The starting design is a 78-residue minibinder with three strands and two helices, set against the 3-keto-5-aminohexanoate cleavage protein from Actinomycetes.

Target: MAANQGESGIDDISALLVTRGVGIEACVLSVDDVRAFLRRGGWSRFARLVVEPLEQDPADAIALSTEMEALLATADVGLPELHHGIGTASWTIMRRAVAHGDSIRTGLEDTTVAEDGSVVGSNAELVSAAVSIMRSTAPR

Starting design: NGNRAPVSVKADEKKSRKVEKIIIRLAKELNKKFKKYGVKVDLIIRKTKKGYEYEYQVSAKSKKLIDKIAKVLEKELN

In silico complex, binder last:
């Protein structure tokens, strides 16, 4: 279960969502989301932090992710990170996350366009591409 | 939320290629069988010290459908 940090009522949702083996995810989509997340504290209740920039241009998505991570670094949050982007930026975000040793996510909700610009016909194409990225990119 | 269920498996480097083939096959099968019911399946991957961890997250409109799909994934991956 993901808890969006910019949404009203998020503390109530988080209190209800402890599930076996999964835990609750904290999601940040913007610098403001990160600020709200840091102000609330209690970070250990989350299983992981999901960083999901919504910028469709890859350079803008990277700039946003970089700014969010810099702000997170001002505190000792201590959560594993999961990264995913949208559309064309999905691929750049996934490759960056693998290089950082972070988790990646893919699915048709994230993109219907492949890294080469072709239209994705099935989730299996995305799954295969994510596996390939994970194997071809060395963590730093 | 009860409309989302994870099914995960860890594989060492030796087993990871076999697990990945299963994961790709399952993505095809789930898309073919459940797309019309609004089922969403996302793959999460991370590198571990000894290999990889793969996690399917299944979302659907009903808990009953999620539970059915999660059982299929658990059977195929474990």

The binder's second strand pairs with the target strand carrying I104 and T106, while its first helix lies along the target helix running from N123 to R135. All structures here are predicted, and every verdict on binding comes from scoring those computed interfaces, not from measurement. Each step makes one or more swaps in the baseline, the best design so far. Residues belong to the binder unless marked as the target's.

How does E55S, in the third strand, compare with the start?

Result: It scores far below the baseline. E55 forms a salt bridge with target R48, whereas the short, neutral serine finds no lasting partner. P6 also loses its packing against target V22, so the charge pair probably helps hold this region in place.

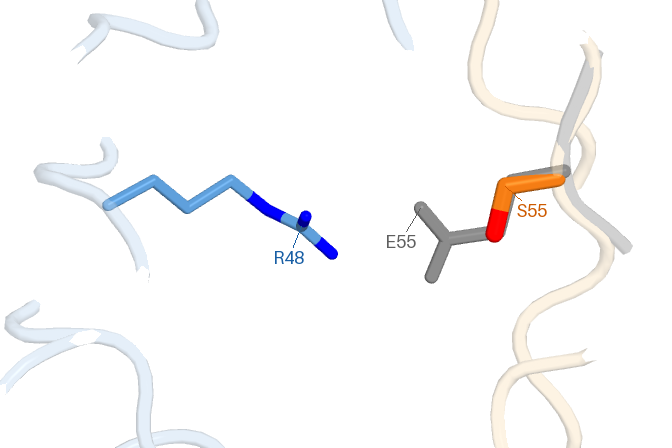
E55S beside target R48, with the old side chain gray, the new one orange and target residues blue. Throughout, dashed lines are the polar contacts of just the one model drawn; the discussion ignores those that don't recur across predictions.

What does N1D do at the tip of the chain?

Result: The score is about level, and the baseline stands. N1 rests against target M1, and aspartate gives up that contact. A touch between two chain ends seems to be worth little.

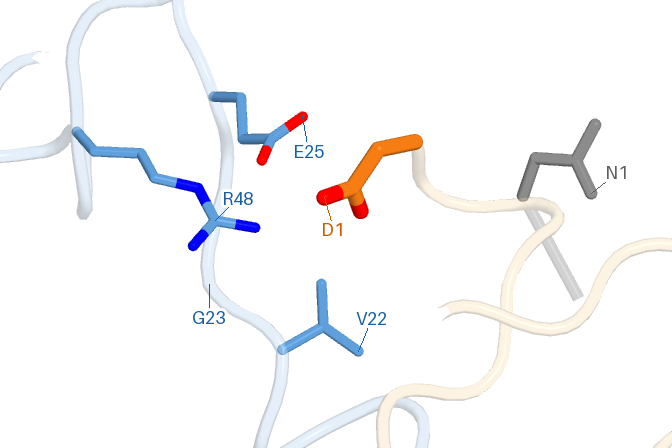
N1D near target V22, E25 and R48, with the old binder laid onto the new pose.

What happens with S16Y, in the first helix?

Result: This swap scores far below the baseline. S16 hydrogen-bonds to target R135, but with tyrosine the binder has no reliable predicted placement. The ring may be too bulky for a spot that suits a small hydroxyl side chain.

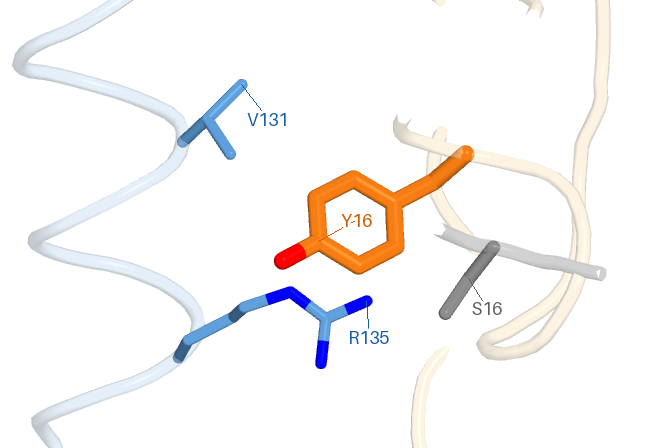
S16Y near target V131 and R135, with the variant laid onto the earlier pose.

How does Y52D fare in the third strand?

Result: The variant scores far below the baseline. Y52 lies against target M134 and R135, and without it the model cannot settle on a docking. Aspartate could in principle pair with arginine, but it probably cannot replace the broad surface the ring offers both residues.

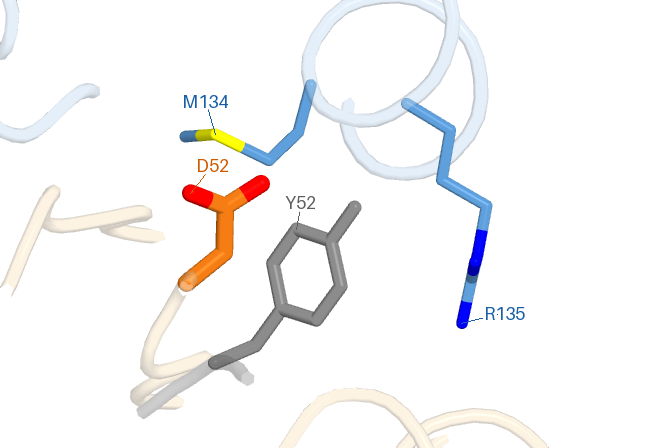
Y52D beside target M134 and R135, with the variant laid onto the earlier pose.

Where does K28Y, in the first helix, leave the design?

Result: It scores above the baseline and takes its place. Lysine and tyrosine both pack against target A124, and N31 now also meets target N123. A flat ring may cover the small alanine better than a flexible, charged chain does.

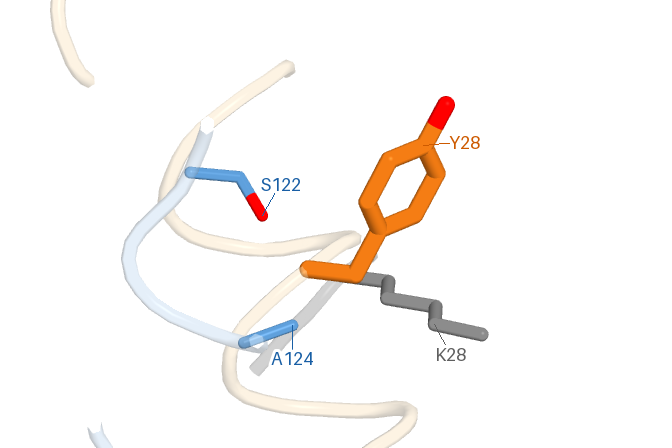
K28Y near target S122 and A124.

What is the effect of P6S, in the first strand?

Result: The design scores above the baseline, so P6S is carried forward with K28Y. Serine keeps proline's contact with target V22, but the pose shifts and R4 no longer sits close to the like-charged target R105. That relief may help, as may the backbone NH that serine offers and proline lacks.

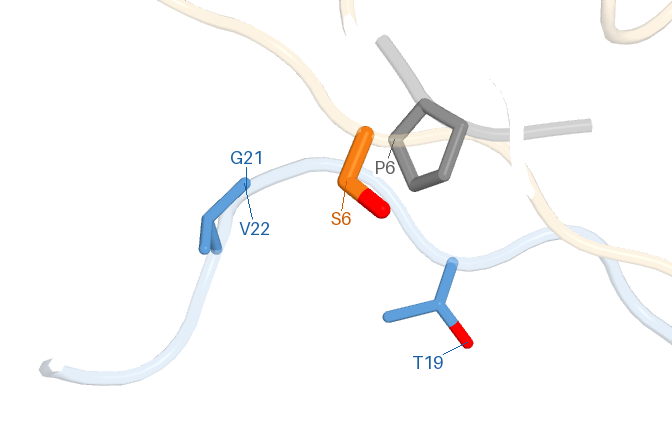
P6S alongside target T19, G21 and V22.

How does I45L, in the second strand, compare?

Result: It scores about the same, and I45 stays. Both residues pair through the backbone with target I104 and pack against target V131 and M134. Leucine trades side-chain contact with target A130 for I104, suggesting that this hydrophobic patch accepts either shape.

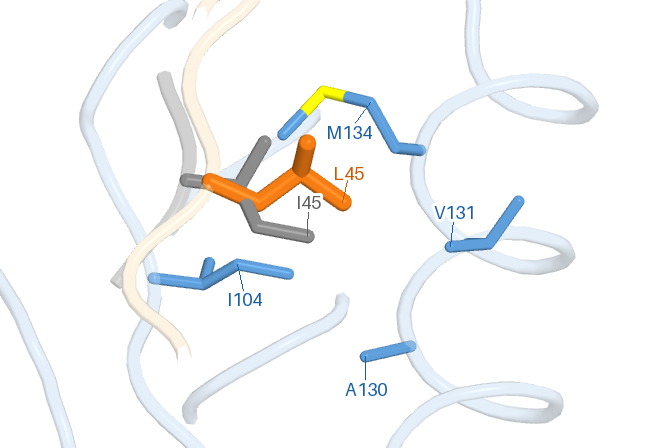
I45L among target I104, A130, V131 and M134.

What comes of K15V/E55N/E74A, spread over both helices and the third strand?

Result: Together they score far below the baseline. In the baseline, K15 hydrogen-bonds to the backbone of target D11 and packs on target D12, while E55 and E74 form salt bridges with target R48 and R20, respectively. The variant removes all these charges and cannot be placed with confidence. The earlier E55S step makes position 55 a suspect, but the swaps cannot be separated here.

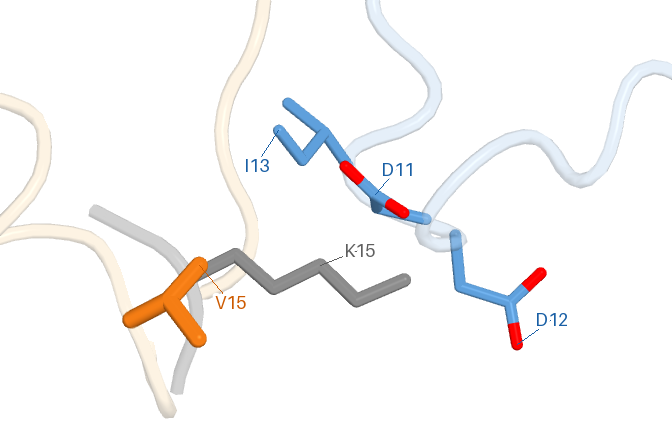
K15V near target D11, D12 and I13, with the variant laid onto the earlier pose.

What about K15Y, alone in the first helix?

Result: The score barely moves, and K15 is kept. Tyrosine drops the contacts with target D11 and D12 and makes no stable replacement. Those contacts therefore look dispensable, although this does not show that valine is harmless here.

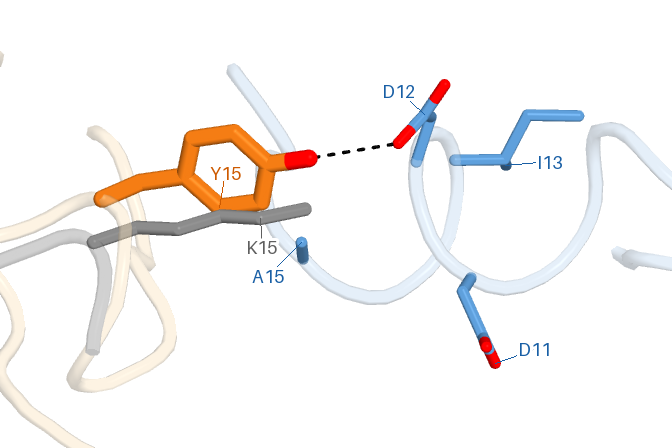
K15Y near target D11, D12, I13 and A15.

How does the second strand take L43I?

Result: This step scores level with the baseline and is not adopted. Isoleucine preserves both the backbone hydrogen bonding with target T106 and the packing against target V127. As at position 45, similar hydrophobic side chains appear interchangeable.

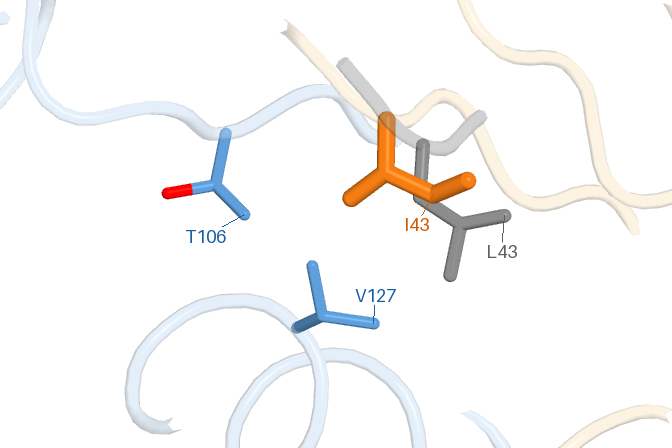
L43I beside target T106 and V127.

What follows from Y56F, in the third strand?

Result: It scores much like the baseline, which is retained. Y56 only grazes target V127, and phenylalanine has no persistent contact. Packing on target A124 passes from A27 to Y28, whose hold there has loosened in the current baseline. The tyrosine hydroxyl seems to contribute little.

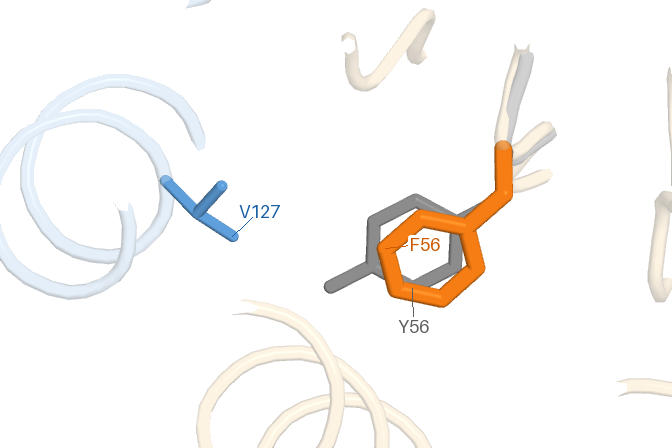
Y56F near target V127.

How does V41Y fare in the second strand?

Result: The swap scores below the baseline. The backbone of V41 hydrogen-bonds to target N123, whereas tyrosine merely brushes target T106, G107 and N123. Q57 also loses its hydrogen bond to target E25. The larger side chain probably keeps the strand from seating closely.

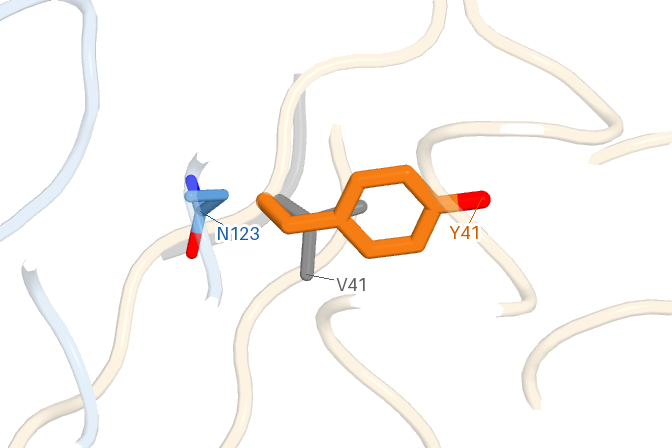
V41Y beside target N123, with the old binder laid onto the new pose.

What does Y28H/Q57E/A70Q do, across both helices and the third strand?

Result: The combination scores below the baseline. Histidine, like tyrosine, makes only slight contact with target A124. E57 gains salt bridges with target R48 and R105, but replaces a hydrogen bond to target E25 with a close approach of like charges. Q70 loses alanine's packing on target R20, and E74 loses its packing and salt bridge there too. No single swap can be blamed, but the new salt bridges evidently do not make up for the rest.

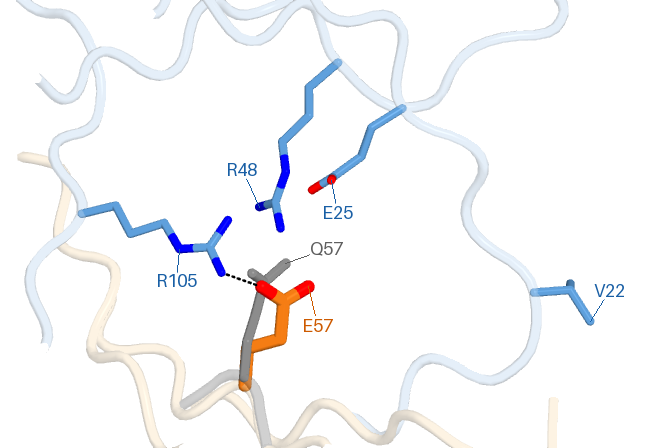
Q57E among target V22, E25, R48 and R105.

Where does L77A, in the second helix, land?

Result: It scores far below the baseline. Neither residue holds a steady contact with the target, so direct contacts do not explain this. The pose shifts, N31 leaves target N123, and target R20 loses its salt bridge with D67 and its packing with E74. Leucine may support the binder's own fold, positioning the residues that do make contact.

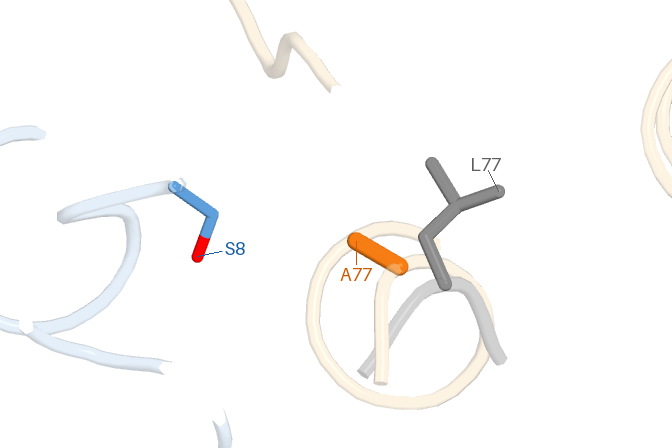
L77A with target S8, the old binder laid onto the new pose.

What happens with S16E/I24E/Y52E, in the first helix and third strand?

Result: This variant scores far below the baseline. The original residues supply a hydrogen bond to target R135, packing on target S128, and packing on target M134 and R135, respectively. With glutamates, no dependable pose emerges. Trading packing surface for charge is a plausible cause, echoing Y52D, though each swap's share is unknown.

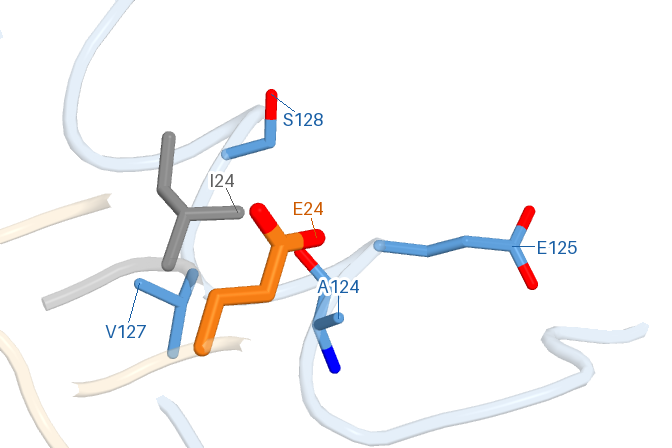
I24E near target A124, E125, V127 and S128, with the variant laid onto the earlier pose.

How does E20D/N31Q/D42I, in the first helix and second strand, compare?

Result: It scores above the baseline, and all three swaps are carried forward. D20 keeps the salt bridge with target R135 and the packing on target V131, though it no longer packs on R135. Q31 exchanges packing on target N123 for a hydrogen bond to its backbone and contact with target S122. I42 still packs on target R105 and E109, shedding both the salt bridge with the former and the repulsion from the latter. Elsewhere, S16 adds a backbone hydrogen bond to target R135, and K40 loses its salt bridge with target E109. A neutral residue may suit the spot between opposite charges, but the gain belongs to the set.

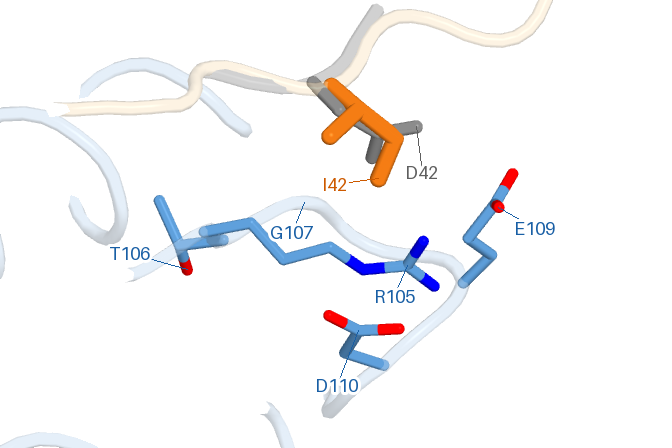
D42I near target R105, T106, G107, E109 and D110.

What is the effect of K10R/D67A/N78H, in the first strand, second helix and tail?

Result: The score is essentially unchanged, so the baseline stays. Position 10 still only skims target A15 and L17, as position 78 does target L16 and V18. A67 gives up the salt bridge with target R20, which suggests that this pair is not essential.

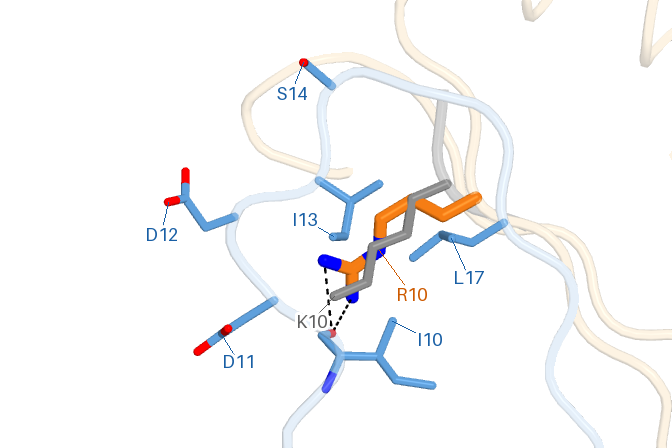
K10R near target I10, D11, D12, I13, S14 and L17.

The best design overall carries P6S/E20D/K28Y/N31Q/D42I. It scores far above the start, and its predicted interface is confident.

Final design: NGNRASVSVKADEKKSRKVDKIIIRLAYELQKKFKKYGVKVILIIRKTKKGYEYEYQVSAKSKKLIDKIAKVLEKELN

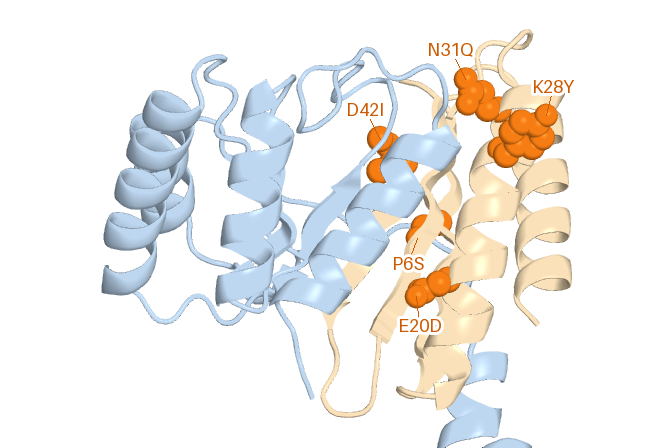
The whole final complex, with the target pale blue, the binder pale orange and side chains that differ from the start as orange spheres.

Against this target, the predictions favor backbone pairing supported by hydrophobic packing. Positions 43 and 45 pair with target T106 and I104, and either leucine or isoleucine serves to cover target V127, V131 and M134. A compact valine at 41 goes with a backbone bond to target N123. In the final model, S6 and S8 also pair with target G21 and T19, and serine is preferred to proline at 6.

Around target M134 and R135, the models favor a small polar residue at 16 and an aromatic ring at 52, with an acid at 20 in the best design. Glutamate at 55 is favored opposite target R48. Tyrosine at 28 helps when introduced, though its contact is not retained, and Q31 and I42 are supported only together with D20. The second helix meets target R20 through A70 and E74 and appears to depend on L77.

The predictions argue against bulk at 16 or 41, an acid at 52, losing the charge at 55, and trimming L77 just because it makes no steady contact with the target.